# Reading a minibinder's interface with FliJ

The starting design is a 77-residue minibinder that lays its second and third helices against a helical stretch of the flagellar protein FliJ from Acidithiobacillus thiooxidans.

Target sequence: MAYLLSGDPHLERYFQAYRSTAEALAEAKSRRVRFEEARKIKKARLMARAEAELQLGAVQKQERYAYSHAEYQELVDFLEQAVKEETRLYWELECLRAEFEAWRSLQASQRYEKQAYGVPPTGDSSPSPAPSTTKRAKADLLL

Starting binder: SILDAFAKMLQAESRRELADAMVAAHESGEASKGQIKVMLRYVPKLLEETPASPEERPEAFRESPDFEEFLRELGLS

Binder helix 2 runs along target residues Thr87 to Glu99, while helix 3 contacts Tyr90 to Ala98. All structures here are computed, so every effect on binding is a prediction rather than a measurement. Each candidate is built on and compared with the reference, the best design so far.

## 1. R15F and L47S

Q: Binder Arg15 lies against target Glu92, Cys95 and Leu96 and forms a salt bridge with Glu99. Binder Leu47 has no lasting target contact. What follows from R15F with L47S?

A: Predicted binding is greatly reduced, and the candidate cannot be placed reliably. Phenylalanine cannot form the salt bridge, a plausible cause, though either swap could contribute.

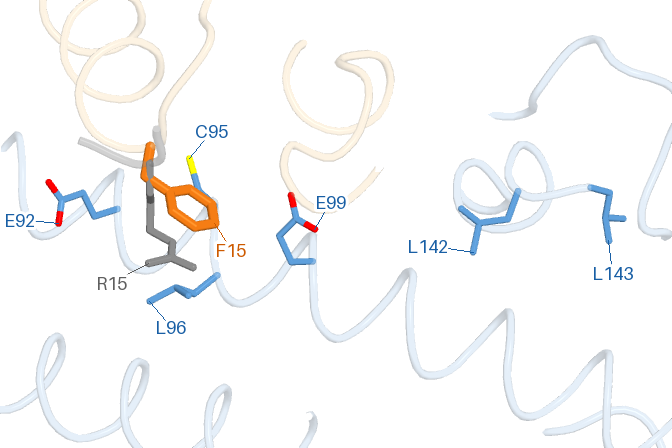
R15F near target Glu92, Cys95, Leu96 and Glu99, with the old side chain gray, the new one orange and target residues blue. Throughout, dashed lines are the polar contacts of just the one model drawn; the text goes by what most predictions agree on, which may be fewer bonds.

## 2. M22A and E48Q

Q: Binder Met22 rests on target Trp91 and Cys95, and binder Glu48 grazes Leu106. How do M22A and E48Q fare together?

A: The pair is computed to be favorable and becomes the reference. The binder shifts: Ala22 keeps Trp91, and Gln48 lies against target Ala102 and Leu106. Binder Val23 and Leu40 gain Trp91, while Leu40 leaves Ala98 and binder Asp20 loses its salt bridge to target Arg88. Less bulk at 22 or less charge at 48 may help, but their effects cannot be separated.

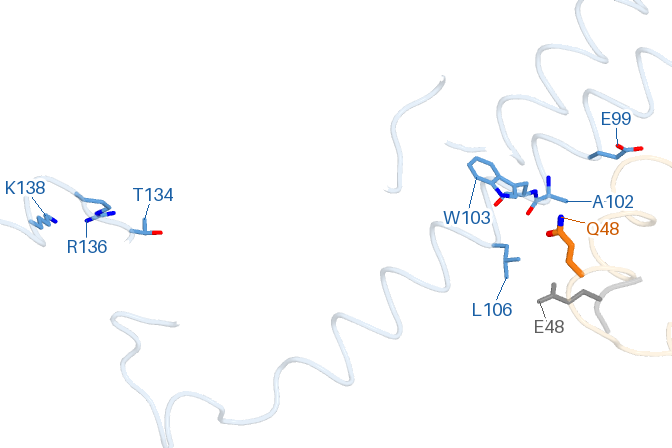
E48Q near target Glu99, Ala102, Trp103 and Leu106.

## 3. V38I

Q: Binder Val38, in helix 3, makes no consistent target contact. What does V38I do?

A: Predicted binding is essentially unchanged, and the reference stays. Ile38 also makes no lasting contact, so its extra carbon probably has nothing to offer the interface.

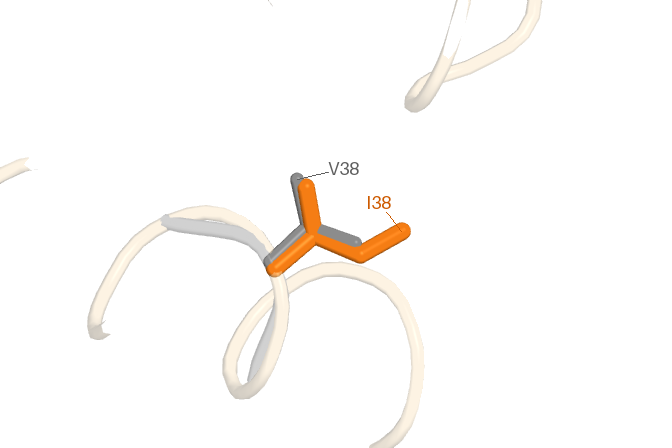
V38I, with the old binder overlaid on the new pose and no target residue close enough to draw.

## 4. R15E and D20S

Q: Binder Arg15 now contacts target Cys95, Leu96 and Glu99, while binder Asp20 only brushes Arg88. What happens with R15E and D20S?

A: The candidate underperforms badly in silico, with no dependable pose. Glutamate could repel target Glu99, although the part played by D20S is unknown.

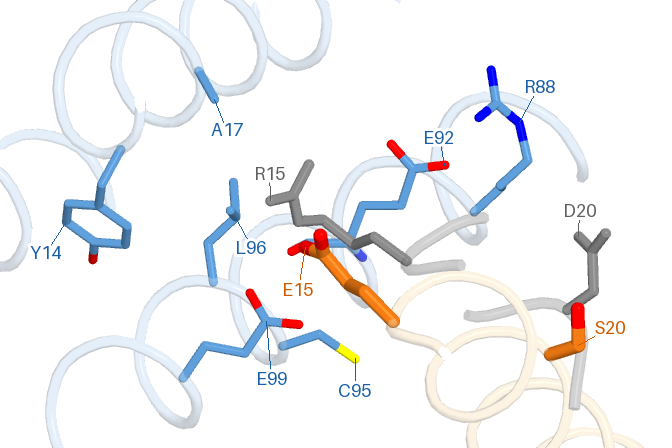
R15E and D20S near target Arg88, Glu92, Cys95, Leu96 and Glu99.

## 5. L18M

Q: Binder Leu18, in helix 2, sits against target Cys95. Does L18M matter?

A: The modelled interaction stays about as strong, so Leu18 remains. Met18 still touches Cys95. As the pose moves, binder Asp20 regains its salt bridge to target Arg88 and binder Val23 loses Trp91. Either hydrophobic side chain seems adequate.

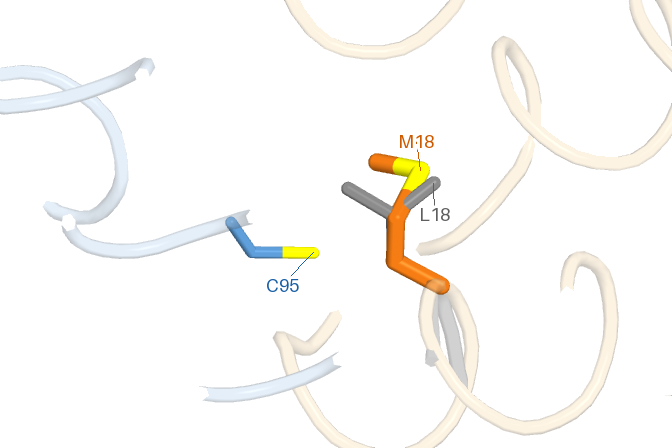
L18M beside target Cys95, with the old binder overlaid on the new pose.

## 6. R15S and Q48N

Q: Binder Arg15 pairs with target Glu99, and binder Gln48 touches Ala102 and Leu106. What comes of R15S with Q48N?

A: The swaps are predicted to destabilize the complex severely. In a shifted pose, Ser15 hydrogen-bonds to target Glu99 and the Leu142 backbone, and Asn48 to the Ala139 backbone. These bonds apparently cannot replace the lost packing and charge pairing, though neither swap can be blamed alone.

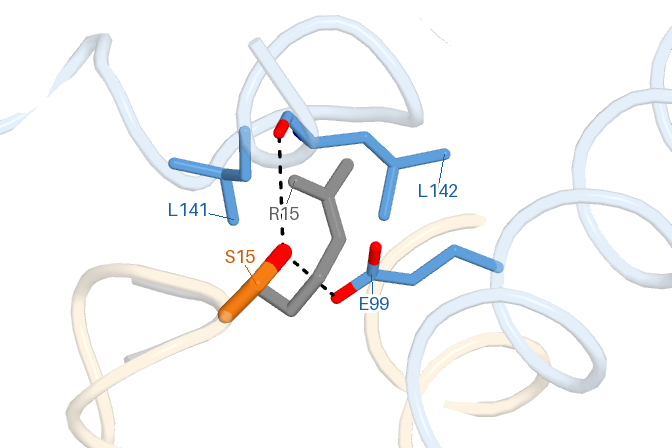
R15S near target Glu99, Leu141 and Leu142, with the old binder overlaid on the new pose.

## 7. L40M

Q: Binder Leu40, in helix 3, nestles against target Trp91, Glu94 and Cys95. How does L40M compare?

A: It performs about equally in silico and is not kept. Met40 touches the same residues, suggesting that a flexible hydrophobic chain also fits. Binder Arg16 gains salt bridges to target Glu85 and Glu92, while binder Val23 loses Trp91.

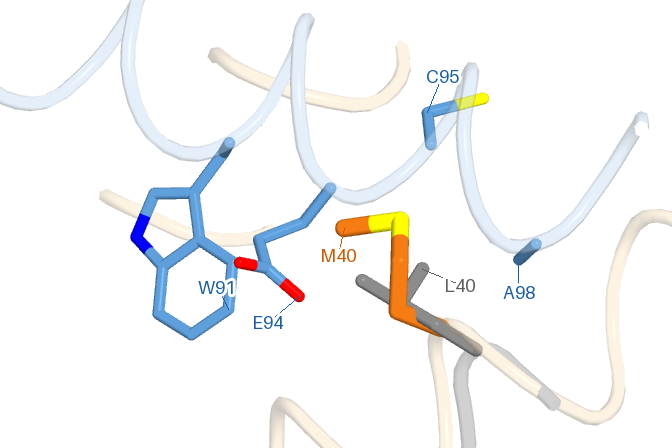
L40M among target Trp91, Glu94, Cys95 and Ala98.

## 8. R15V and V23P

Q: In binder helix 2, Arg15 reaches target Cys95, Leu96 and Glu99, and Val23 meets Thr87 and Trp91. What do R15V and V23P do?

A: Together they are computed to be highly unfavorable, and no reliable pose emerges. Valine removes the charge and proline can disrupt a helix, so either might be responsible.

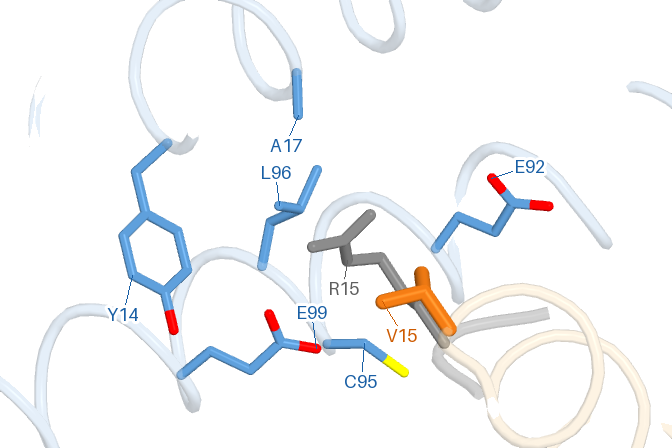
R15V near target Glu92, Cys95, Leu96 and Glu99, with the candidate overlaid on the reference pose.

## 9. R15Q and L18I

Q: Binder Arg15 and Leu18 both touch target Cys95, with Arg15 also reaching Leu96 and Glu99. What is the effect of R15Q with L18I?

A: The modelled interaction gets much weaker. Both new residues keep Cys95, but Gln15 lacks the Leu96 contact and the salt bridge, and the shifted binder's Val23 leaves Trp91. Lost charge is a likely factor, though the branched Ile18 may contribute.

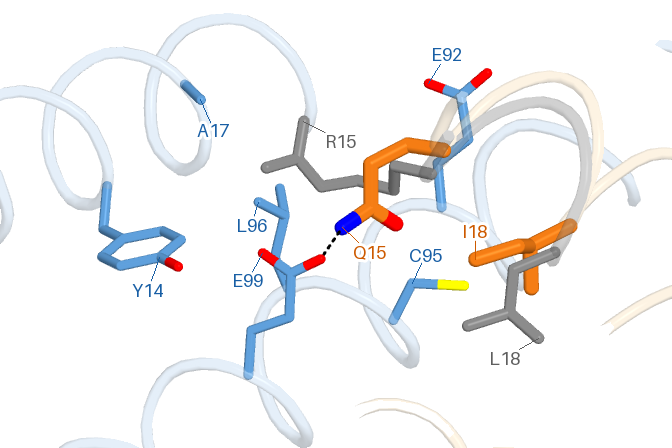
R15Q and L18I near target Glu92, Cys95, Leu96 and Glu99.

## 10. R15N

Q: What happens when R15N alone replaces the binder arginine that contacts target Cys95, Leu96 and Glu99?

A: Predicted binding is reduced. Asn15 retains Cys95 and hydrogen-bonds to Glu99, but loses Leu96. A short, neutral side chain seems only a partial substitute for a long, positive one.

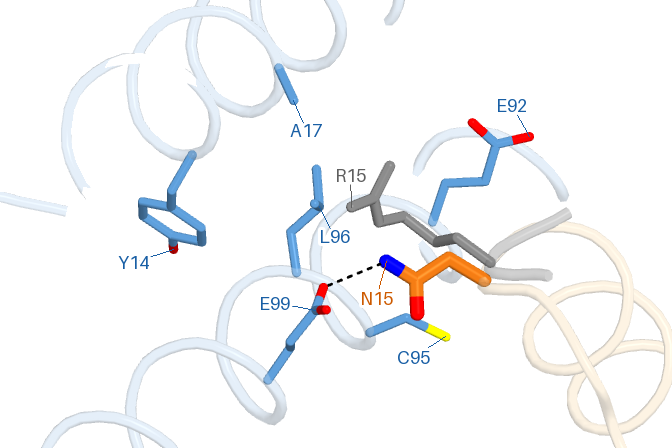
R15N near target Glu92, Cys95, Leu96 and Glu99.

## 11. R16W

Q: Binder Arg16 lies against target Arg88, bringing like charges together. What does R16W change?

A: Predicted binding is about the same, and Arg16 stays. Trp16 also leans on Arg88, while binder Lys37 loses contact with Trp91. The repulsion may cost little, or its removal may be offset.

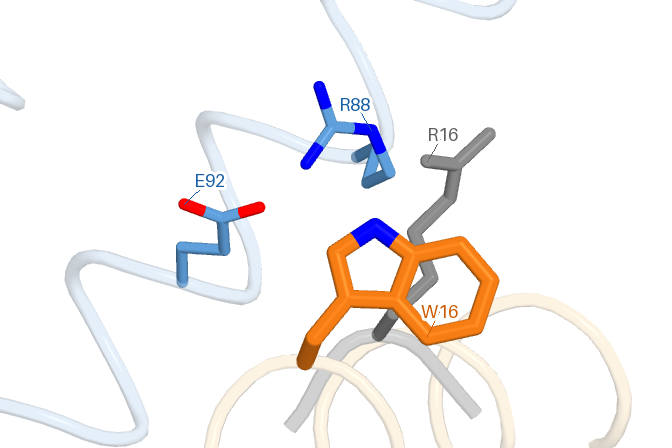
R16W near target Arg88 and Glu92.

## 12. P44A

Q: Binder Pro44, in helix 3, contacts target Ala98, Glu99 and Ala102. How does P44A fare?

A: It is predicted to stabilize the complex and becomes the reference. Ala44 keeps Ala98 and Glu99. The pose adjusts, and binder Gln48 now rests on target Trp103 and hydrogen-bonds to the backbone of Glu99 and Trp103, though binder Lys37 leaves Trp91. Alanine may allow a more regular helix that positions Gln48 better.

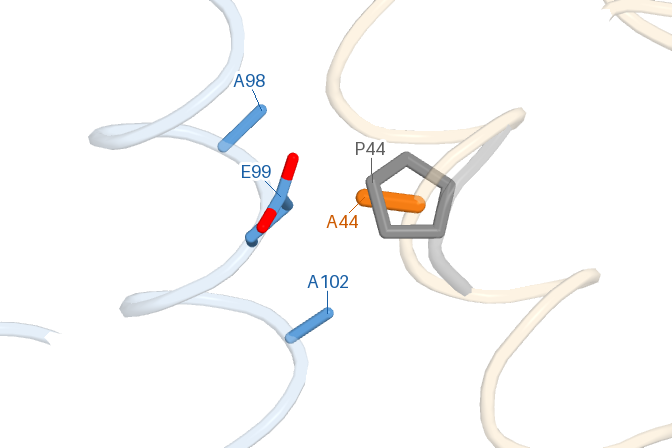
P44A beside target Ala98, Glu99 and Ala102.

## 13. A44G

Q: Binder Ala44 sits against target Ala98 and Glu99. What follows from A44G?

A: The modelled interaction gets weaker, so alanine stays. Gly44 only skims target Ala102, the pose moves, and binder Gln48 loses its backbone hydrogen bonds and Trp103 packing. Glycine probably offers too little surface and too much flexibility.

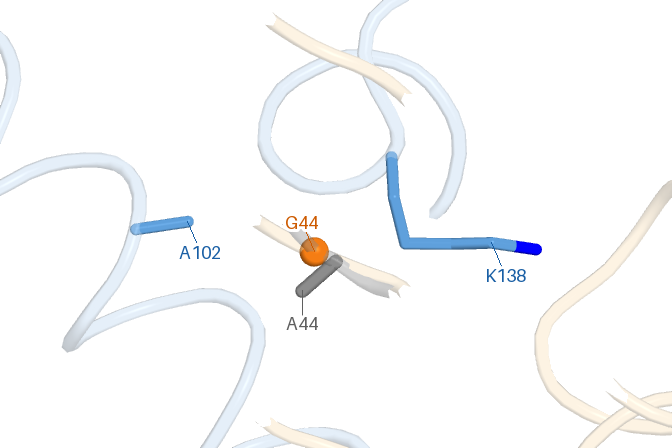
A44G near target Ala102 and Lys138, with the old binder overlaid on the new pose.

## 14. R15A

Q: Binder Arg15 still spans target Cys95, Leu96 and Glu99. What does R15A do by itself?

A: Predicted binding is sharply reduced. Ala15 merely grazes target Leu141, and the displaced binder's Ala44 loses Glu99. This single swap suggests that arginine's reach and charge anchor the interface.

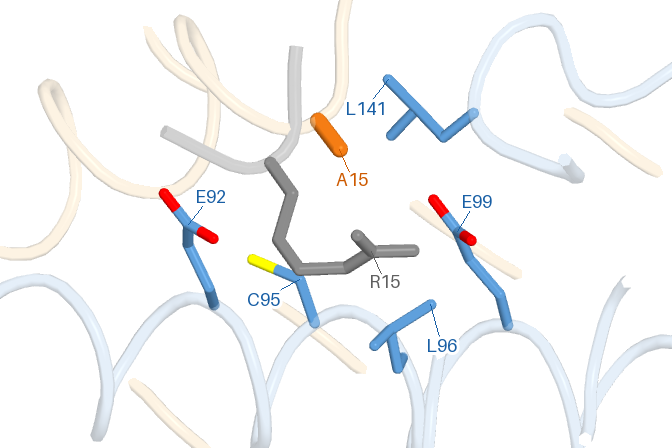
R15A near target Cys95, Leu96, Glu99 and Leu141.

## 15. L40H

Q: Binder Leu40 contacts target Trp91, Glu94 and Cys95. How does L40H compare?

A: It underperforms in silico. His40 keeps Trp91 and Cys95 but not Glu94. Binder Lys37 also loses Glu94, and binder Val23 trades Trp91 for Arg88. A rigid, polar ring probably fits this spot less well than leucine or methionine.

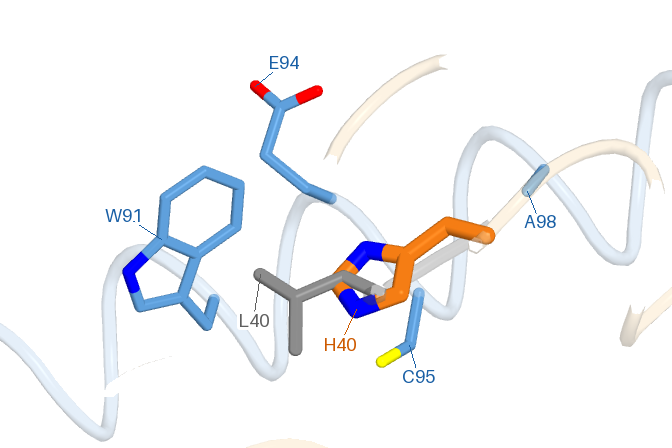
L40H among target Trp91, Glu94, Cys95 and Ala98.

## 16. I36M

Q: Binder Ile36, in helix 3, presses against target Trp91. What comes of I36M?

A: The swap is computed to be unfavorable. Met36 still touches Trp91, but the pose shifts, and binder Lys37 loses both its hydrogen bond to target Tyr90 and its Glu94 contact. Isoleucine's branched shape may hold the helix in better register.

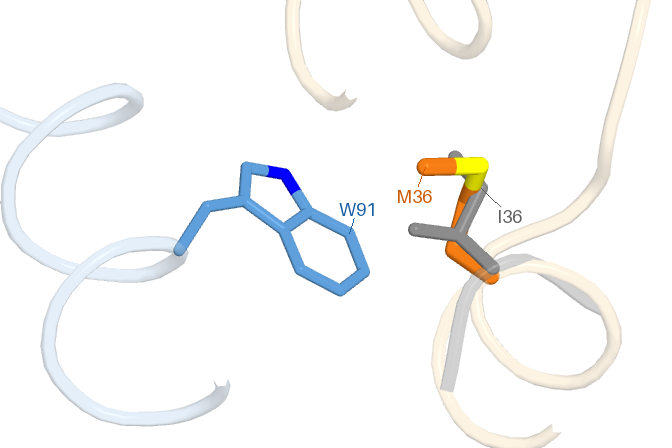
I36M beside target Trp91, with the old binder overlaid on the new pose.

## 17. D20N

Q: Binder Asp20 lightly touches target Arg88. What is the effect of D20N?

A: Predicted binding is effectively unchanged, and the reference stands. Asn20 makes the same faint contact, suggesting that this charge matters little.

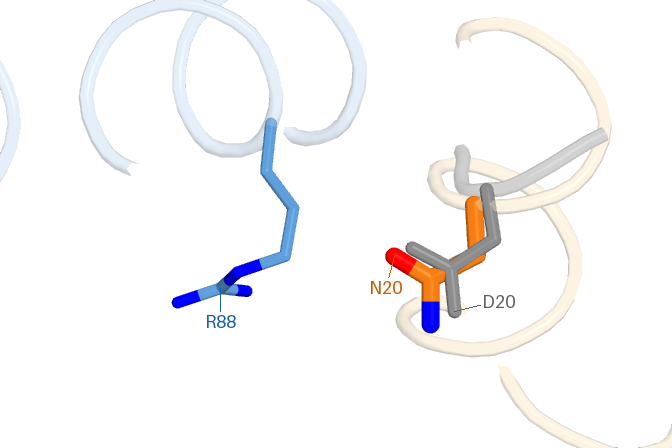
D20N beside target Arg88.

## What this target wants

The best design carries M22A, E48Q and P44A. It far outperforms the start in silico, and its interface is predicted with confidence.

Final binder: SILDAFAKMLQAESRRELADAAVAAHESGEASKGQIKVMLRYVAKLLQETPASPEERPEAFRESPDFEEFLRELGLS

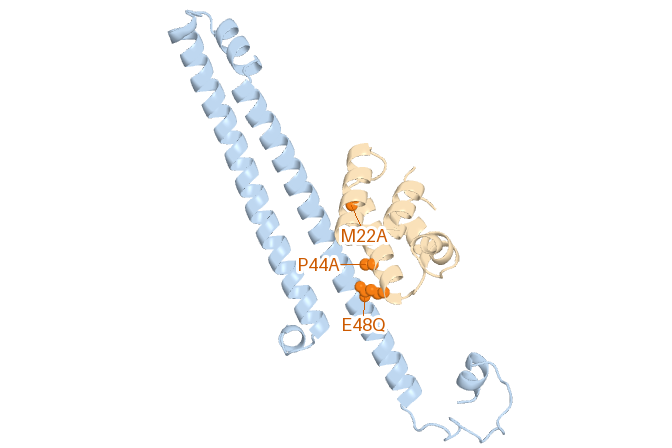
The final complex, with the target pale blue, the binder pale orange and side chains that differ from the start as orange spheres.

The predictions favor a long, positive side chain at binder position 15, where arginine covers target Cys95 and Leu96 and pairs with Glu99. Every candidate replacing it fares worse, including both single swaps.

They also favor nonpolar packing around target Trp91 and Cys95, supplied by binder Leu18, Ala19, Ala22, Val23, Ile36 and Leu40, with Lys37 hydrogen-bonding to target Tyr90. Methionine is tolerated at 18 and 40, but methionine at 36 and histidine at 40 are best avoided.

Farther along helix 3, the models prefer alanine at 44 over proline or glycine, with Gln48 reaching the target backbone and Trp103. Gln48 and Ala22 arrive together, so their separate value is unknown. The lone swaps tried at binder positions 16, 20 and 38 make little predicted difference.